The target is a response regulator from Hyphomicrobiales, possibly a single domain of it.

Target sequence: MRTIDMSALSVLVADPNPYMVKIIRAMLRGYGITTIHEATDGAVALEAFKIHNVDIAIVDYALTTLNGIELTELLRGDEGSAHRYVPIIMLSAYTEKKRVVTARDAGITEFLRKPLCARDLYMRLLEVIENPRPFVQSAKYFGPDRRRQPDSNYADIERRAENTDDGFDSIHA

Starting nanobody, numbered sequentially along the chain: QVQLQESGGGLVQPGGSLRLSCAASGTIFPYSRMGWYRQAPGKERELVASIFGNRLKIYAESVEGRFTISRDNVKNTLYLQMNSLKPEDTAMYYCRDEYRNSWGQGTQVTVSS

Computed backbone of the complex, before any changes:
Amino acid sequence: MRTIDMSALSVLVADPNPYMVKIIRAMLRGYGITTIHEATDGAVALEAFKIHNVDIAIVDYALTTLNGIELTELLRGDEGSAHRYVPIIMLSAYTEKKRVVTARDAGITEFLRKPLCARDLYMRLLEVIENPRPFVQSAKYFGPDRRRQPDSNYADIERRAENTDDGFDSIHA
Amino acid sequence: QVQLQESGGGLVQPGGSLRLSCAASGTIFPYSRMGWYRQAPGKERELVASIFGNRLKIYAESVEGRFTISRDNVKNTLYLQMNSLKPEDTAMYYCRDEYRNSWGQGTQVTVSS
């Protein structure tokens, strides 16, 4: 099993349920992560980005004050913010297709179904760390490239099948 | 957008050292993900080292313990210190801003037998 030293990672956890925050914090600490910022609603989460250097955000879909979608849209739309590019893993107990598509269109990086297990969260973090997606800009969207393939640890074949040249080097696809 | 320029490559004997530099135009470091990649003849381009912020450093297994990625936010420059070089390290080395998907032109490293 492959491991990465995650101890230097700074993570924001935004979830209104204190039991869920405890569970996620325990998982993150089990991975060796010690810099963990917690927020109980979307407004507190947004302010945390102004105060802290956040490498990855784990955000509940049904966050209060600003829900996870609204928070994501504010981050992606804030052209002057250092955290416009922050990877966002969105968590939801509700995973119908429309909800997943709405989250993707808001600019999240990954979507993960509750209830969580430690392995699933670890693998999503590993995906974000090892396989960063370039960001794309259009009139109606700013966020990670939405053409992500299933099993994103796939070899270069999936990436070569994307022959879009959004700054991608075509020297050896 | 960001433009990247690598330097510091060259010819070196096995066991030697080189330090690669990647100078960047524009602001890249507060929220960018930077990496060094290499491509040897006849092989696919592969990740060598990546830095997430200033703190999280990720290395390919083949270079771990020998190479060190770092950056200088004042100079807007990414570095790759390469020690204990082996013939297998011979490749064109590229700097990349992962989120903006920007690549440098590359710098050749040749480790002669």

Every structure and binding outcome described here is computed rather than measured.

## Round 1: Y99K

Y99K seems, in the prediction, to diminish affinity sharply. The binder's Tyr99, in CDR3, packs against the target's Tyr85, Pro87 and Phe135, and its backbone hydrogen bonds to that of Phe135. With lysine, no reliable complex emerges. A flexible, charged chain is probably a poor substitute for a ring among these largely nonpolar neighbors.

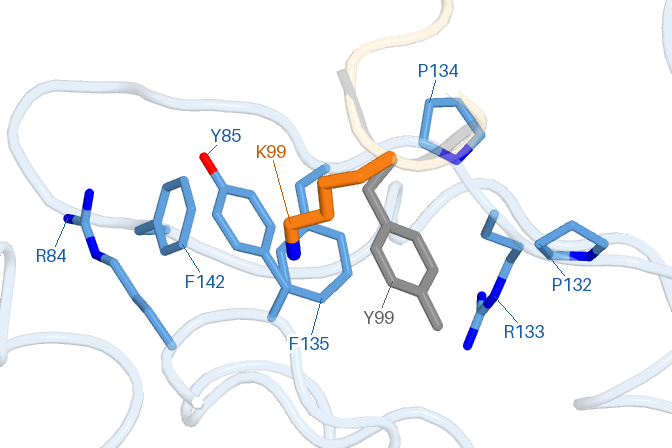
Y99K overlaid on the earlier pose near target Tyr85 and Phe135, with the old side chain gray, the new one orange and target residues blue. Dashes in these pictures mark polar contacts in a single prediction; the discussion ignores those that don't recur across predictions.

## Round 2: R55W

If R55W is introduced, the predicted verdict for binding is severe impairment. In CDR2, arginine and tryptophan both rest against the target's Ala8, but the binder shifts, bringing its Tyr31 against target His83. The contacts do not explain the loss, though the bulky ring or missing charge may matter.

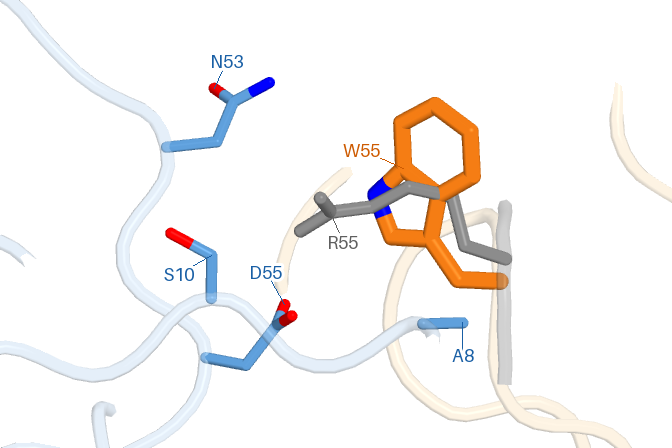
R55W with target Ala8, Ser10 and Asp55.

## Round 3: Y99L

Judged against the baseline, Y99L confers greatly diminished predicted binding. Leucine keeps the backbone hydrogen bond and the packing on target Tyr85 and Phe135, but misses Pro87. The binder's Glu98 also leaves target Pro132. Hydrophobicity alone appears insufficient here without the reach and flat face of a ring.

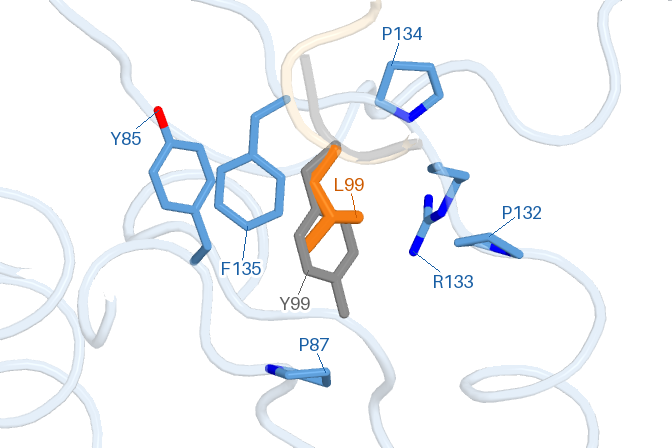
Y99L with target Tyr85, Pro87 and Phe135.

## Round 4: I58N

The I58N variant is predicted to bind the target far worse. Ile58, in the binder's CDR2, packs on the target's helical Ile129, as do binder Phe52 and Leu56. Asparagine yields no dependable pose, plausibly because it puts a polar amide into this hydrophobic cluster.

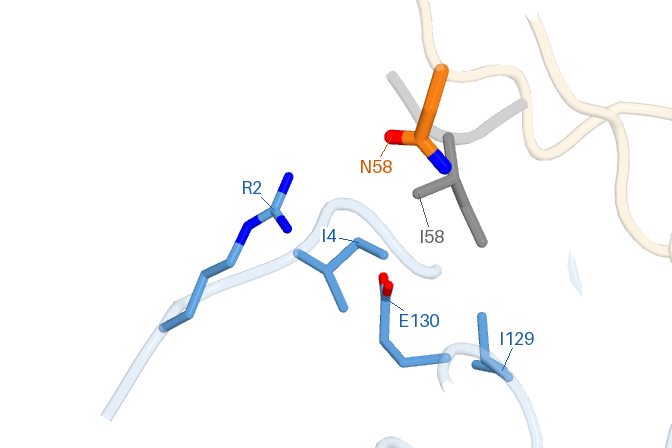
I58N with target Ile4 and Ile129.

## Round 5: Y31W

Y31W seems to leave predicted affinity intact. Tyr31, in the binder's CDR1, lies against target Ala82. Tryptophan adds contact with target Asn53 and His83, and the shifted pose brings binder Phe29 onto Ala82. The extra contact brings no evident benefit, so Tyr31 stays.

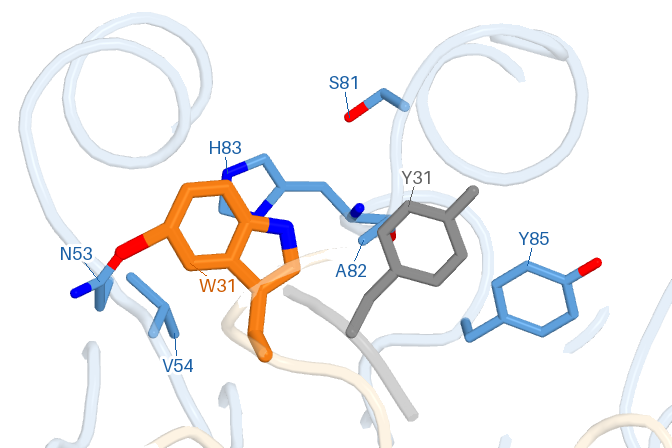
Y31W with target Asn53, Ala82 and His83.

## Round 6: N101M

If N101M is introduced, binding is expected to suffer. Methionine lies against target Pro134, as this CDR3 asparagine does, but the pose moves. Binder Phe29 and Tyr31 gain contact with target Ala82 and His83, respectively, while binder Tyr99 loses target Pro87. That less complete seating of Tyr99 may be the cost.

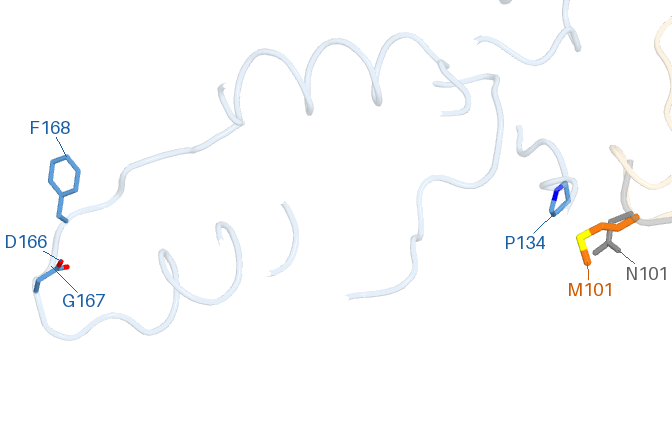
N101M with target Pro134 and Phe168.

## Round 7: R55K

Judged against the baseline, R55K confers essentially no change in modelled binding and is not kept. Lysine preserves the contact with target Ala8, and a shift sets binder Phe29 against target Ala82 and Tyr85. Since lysine serves where tryptophan does not, the position may prefer a flexible, positive side chain, although no salt bridge is evident.

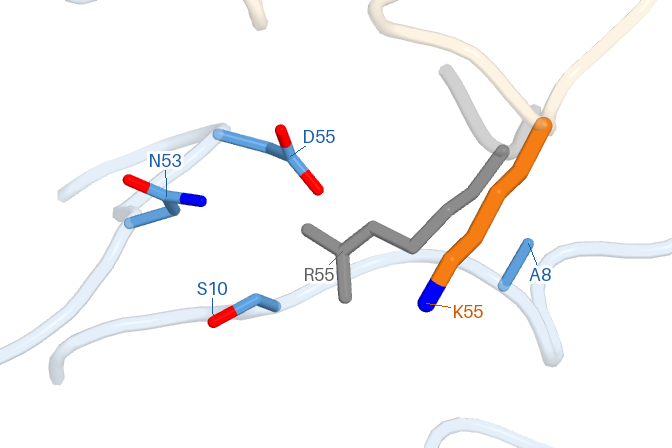
R55K with target Ala8, Ser10 and Asp55.

## Round 8: Y99R

The Y99R variant is computed to bind much worse. Tyrosine's fit against target Tyr85, Pro87 and Phe135 gives way to no trustworthy pose. Arginine has a flat end that can stack on rings, but like lysine it is charged, which this patch apparently disfavors.

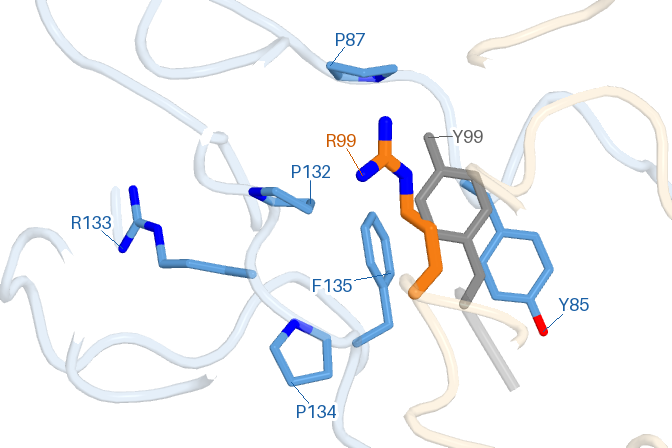
Y99R with target Tyr85, Pro87 and Phe135.

## Round 9: Y31N

Y31N seems to enhance predicted affinity, and it joins the baseline. Where tyrosine merely packs on target Ala82, asparagine hydrogen bonds to that residue's backbone. Binder Phe29 also settles against target Ala82 and Tyr85. Because R55K produces the same Phe29 contacts without benefit, the hydrogen bond is the likelier source of the gain.

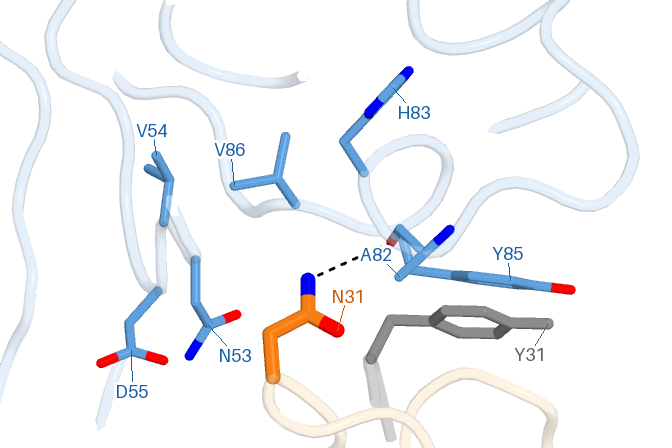
Y31N with target Asn53, Ala82 and His83.

## Round 10: Y99F

If Y99F is introduced, the computed verdict is no appreciable change, and tyrosine is retained. Phenylalanine reproduces the packing on target Tyr85, Pro87 and Phe135 and the backbone hydrogen bond, while binder Phe52 gains contact with Pro87. In this pose, the ring appears sufficient without its hydroxyl.

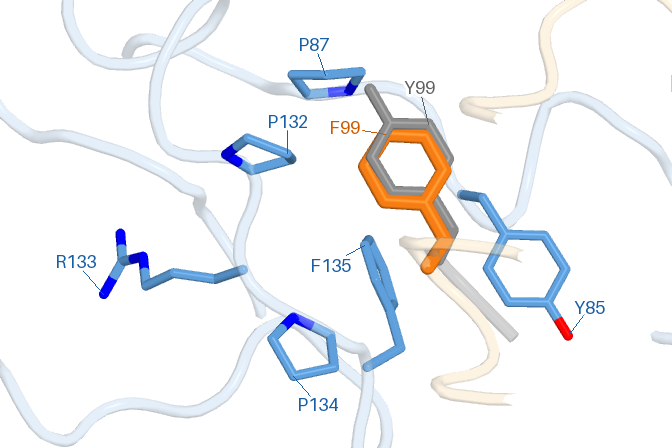
Y99F with target Tyr85, Pro87 and Phe135.

## Round 11: F29Y

Judged against the baseline, F29Y makes little difference to predicted binding and is set aside. Phe29, in the binder's CDR1, packs on target Ser81, Ala82 and Tyr85, whereas tyrosine keeps only Ala82. Binder Asn31 moves its hydrogen bond from the target backbone at Ala82 to Val54. This edge of the interface seems to tolerate rearrangement.

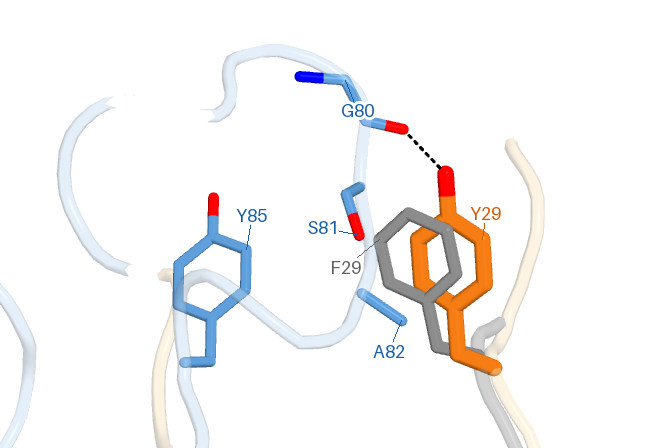
F29Y with target Ser81, Ala82 and Tyr85.

## Round 12: F52R

The F52R variant is expected to bind far worse. The binder's Phe52, in CDR2, nestles among target Leu9, Asp55, Ile56 and Ile129. Arginine might in principle pair with Asp55, yet no credible complex forms. Placing a charge among the surrounding aliphatic side chains is probably too costly.

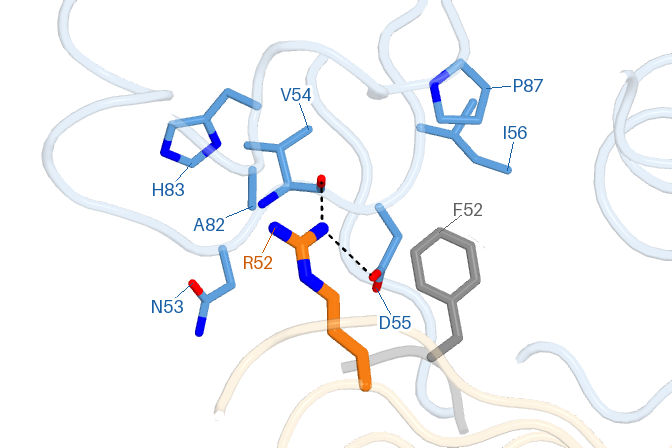
F52R with target Asp55, Ile56 and Pro87.

## Round 13: R55I

R55I seems to diminish modelled affinity greatly. Isoleucine extends arginine's contact with target Ala8 to Asp5 and Met6, but the binder moves and its Asn31 loses the hydrogen bond to target Ala82. As with tryptophan, an uncharged, less flexible residue fares poorly here, even though it touches more of the target.

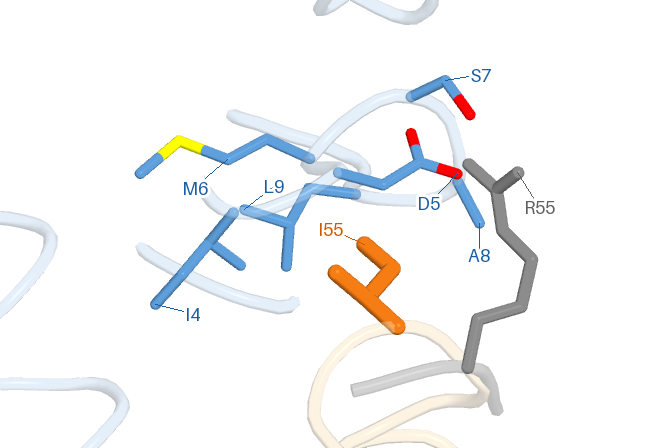
R55I, with the old binder overlaid on the new pose, beside target Asp5, Met6 and Ala8.

## Round 14: G53P

If G53P is introduced, the predicted verdict is improvement, and the mutation enters the baseline alongside Y31N. The binder's Gly53, in CDR2, only grazes target Asp55, and proline only brushes Asp55 and Asn53. The larger change lies in the pose. Target Asn53 now hydrogen bonds with the binder's Pro30 backbone and Asn31, and through its own backbone with binder Asn54. In exchange, binder Phe29 leaves target Ala82 and Tyr85, and Asn31 gives up its bond to Ala82. Proline restricts the backbone, so it may hold the loop in a shape that suits this polar network.

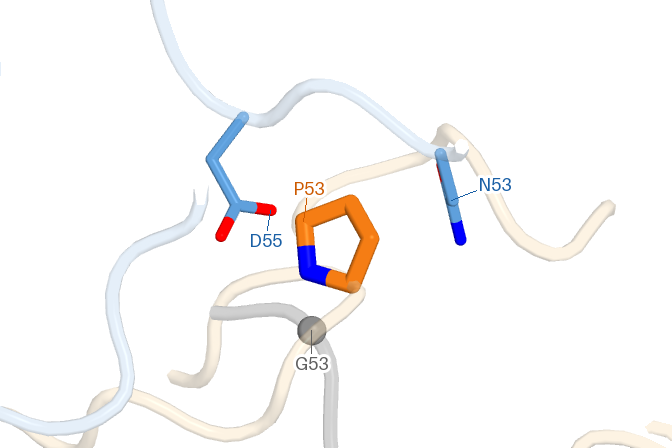
G53P with target Asn53 and Asp55.

## Round 15: Y99F with Pro53 present

Judged against the new baseline, Y99F confers much weaker predicted binding. Phenylalanine again keeps tyrosine's contacts with target Tyr85, Pro87 and Phe135, but this time the pose shifts. Binder Pro30 and Asn54 lose backbone hydrogen bonds to target Asn53 and Asp55, respectively, and binder Phe52 parts from target Ile56. The local contacts do not reveal why the hydroxyl matters. A mutation that is neutral in one background need not be neutral in another.

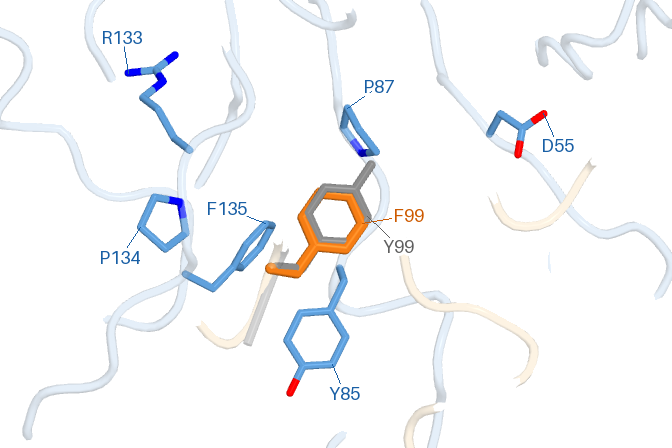
Y99F with target Asp55, Tyr85, Pro87 and Phe135.

## Round 16: F52W

The F52W variant binds the target far worse in the model. Tryptophan retains target Asp55 and Ile56 but loses Leu9 and Ile129. The displaced binder forms new contacts, including its Leu47 with target Ile129 and Glu130, while its Pro30 and Asn31 lose their hydrogen bonds to target Asn53. The larger ring probably cannot sit where phenylalanine does.

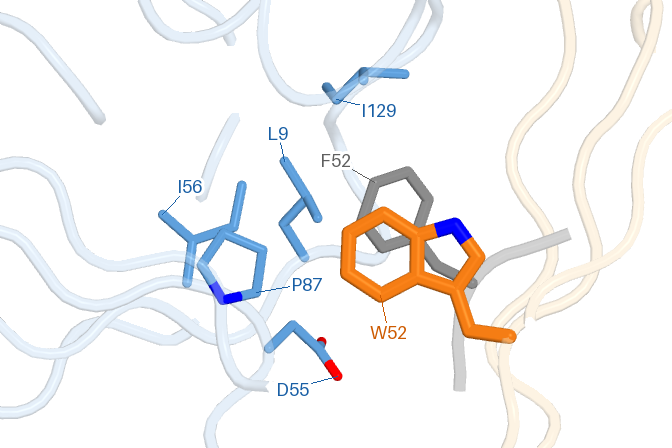
F52W with target Leu9, Asp55, Ile56 and Ile129.

## Round 17: L56I

L56I seems to cut predicted affinity steeply. The binder's Leu56, in CDR2, packs on target Met6, Leu9 and Ile129, but isoleucine meets only Ala8. As the pose shifts, binder Pro30 and Asn31 lose their bonds to target Asn53, and binder Phe52 loses target Ile56. The two side chains are isomers, so branching nearer the backbone is the likely cause.

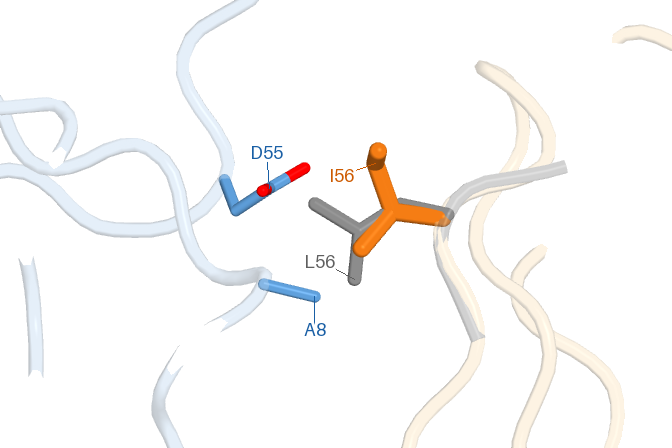
L56I, with the old binder overlaid on the new pose, beside target Ala8 and Asp55.

## Round 18: Y59E

If Y59E is introduced, binding is expected to stay about the same, and the mutation is not adopted. Tyr59, in the binder's CDR2, hardly reaches target Arg2, and glutamate makes no consistent target contact. The pose shifts, but this position appears peripheral.

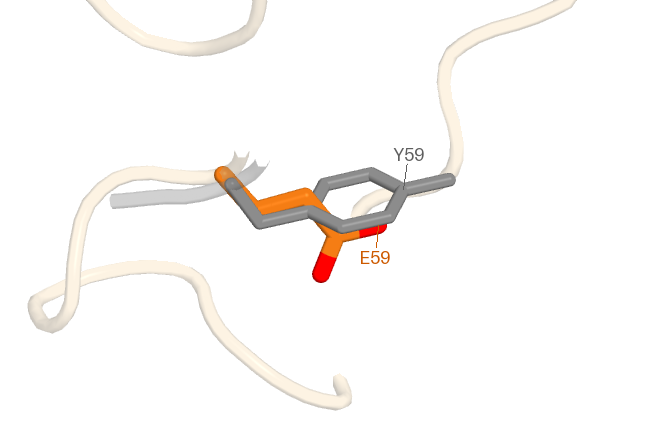
Y59E, with no target residue close enough to be drawn.

## What the target wants

The best design carries Y31N and G53P. It has a confidently modelled interface and is predicted to bind far better than the starting nanobody.

Final sequence: QVQLQESGGGLVQPGGSLRLSCAASGTIFPNSRMGWYRQAPGKERELVASIFPNRLKIYAESVEGRFTISRDNVKNTLYLQMNSLKPEDTAMYYCRDEYRNSWGQGTQVTVSS

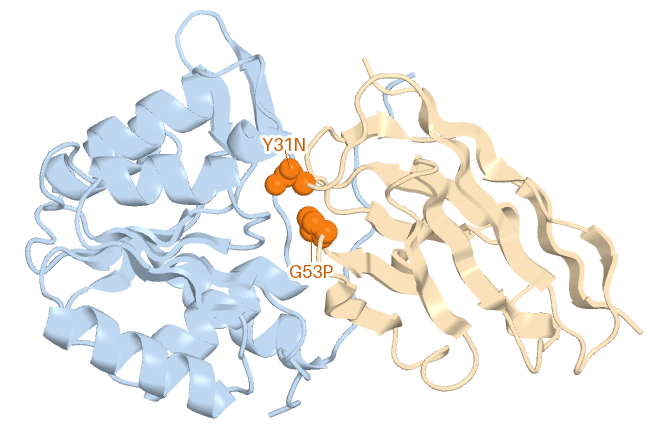
The final complex, with the target pale blue, the binder pale orange and the Y31N and G53P side chains as orange spheres.

The predictions favor closely fitted hydrophobic side chains over the target surface around Leu9, Ile56 and Ile129: phenylalanine at binder position 52, leucine at 56 and isoleucine at 58. Beside them, binder Arg33 hydrogen bonds to the target backbone at Val128 and Ile129, though no mutation tests it. The target patch of Tyr85, Pro87 and Phe135 calls for an aromatic ring at binder position 99, specifically tyrosine once Pro53 is present, with Asn101 preferred to methionine nearby.

Around target Asn53 and Asp55, the predictions favor hydrogen bonds from the binder's Pro30 backbone, Asn31 and Asn54, apparently supported by proline at binder position 53. Binder position 55 does best with arginine or lysine, while 29 and 59 tolerate the substitutions tried.

The changes they disfavor are positive charge at binder positions 52 and 99, extra bulk at 52, altered branching at 56, polarity at 58, an aliphatic residue at 99 and large hydrophobic residues at 55. Added contact is a poor guide when it displaces the binder from the interactions it already has.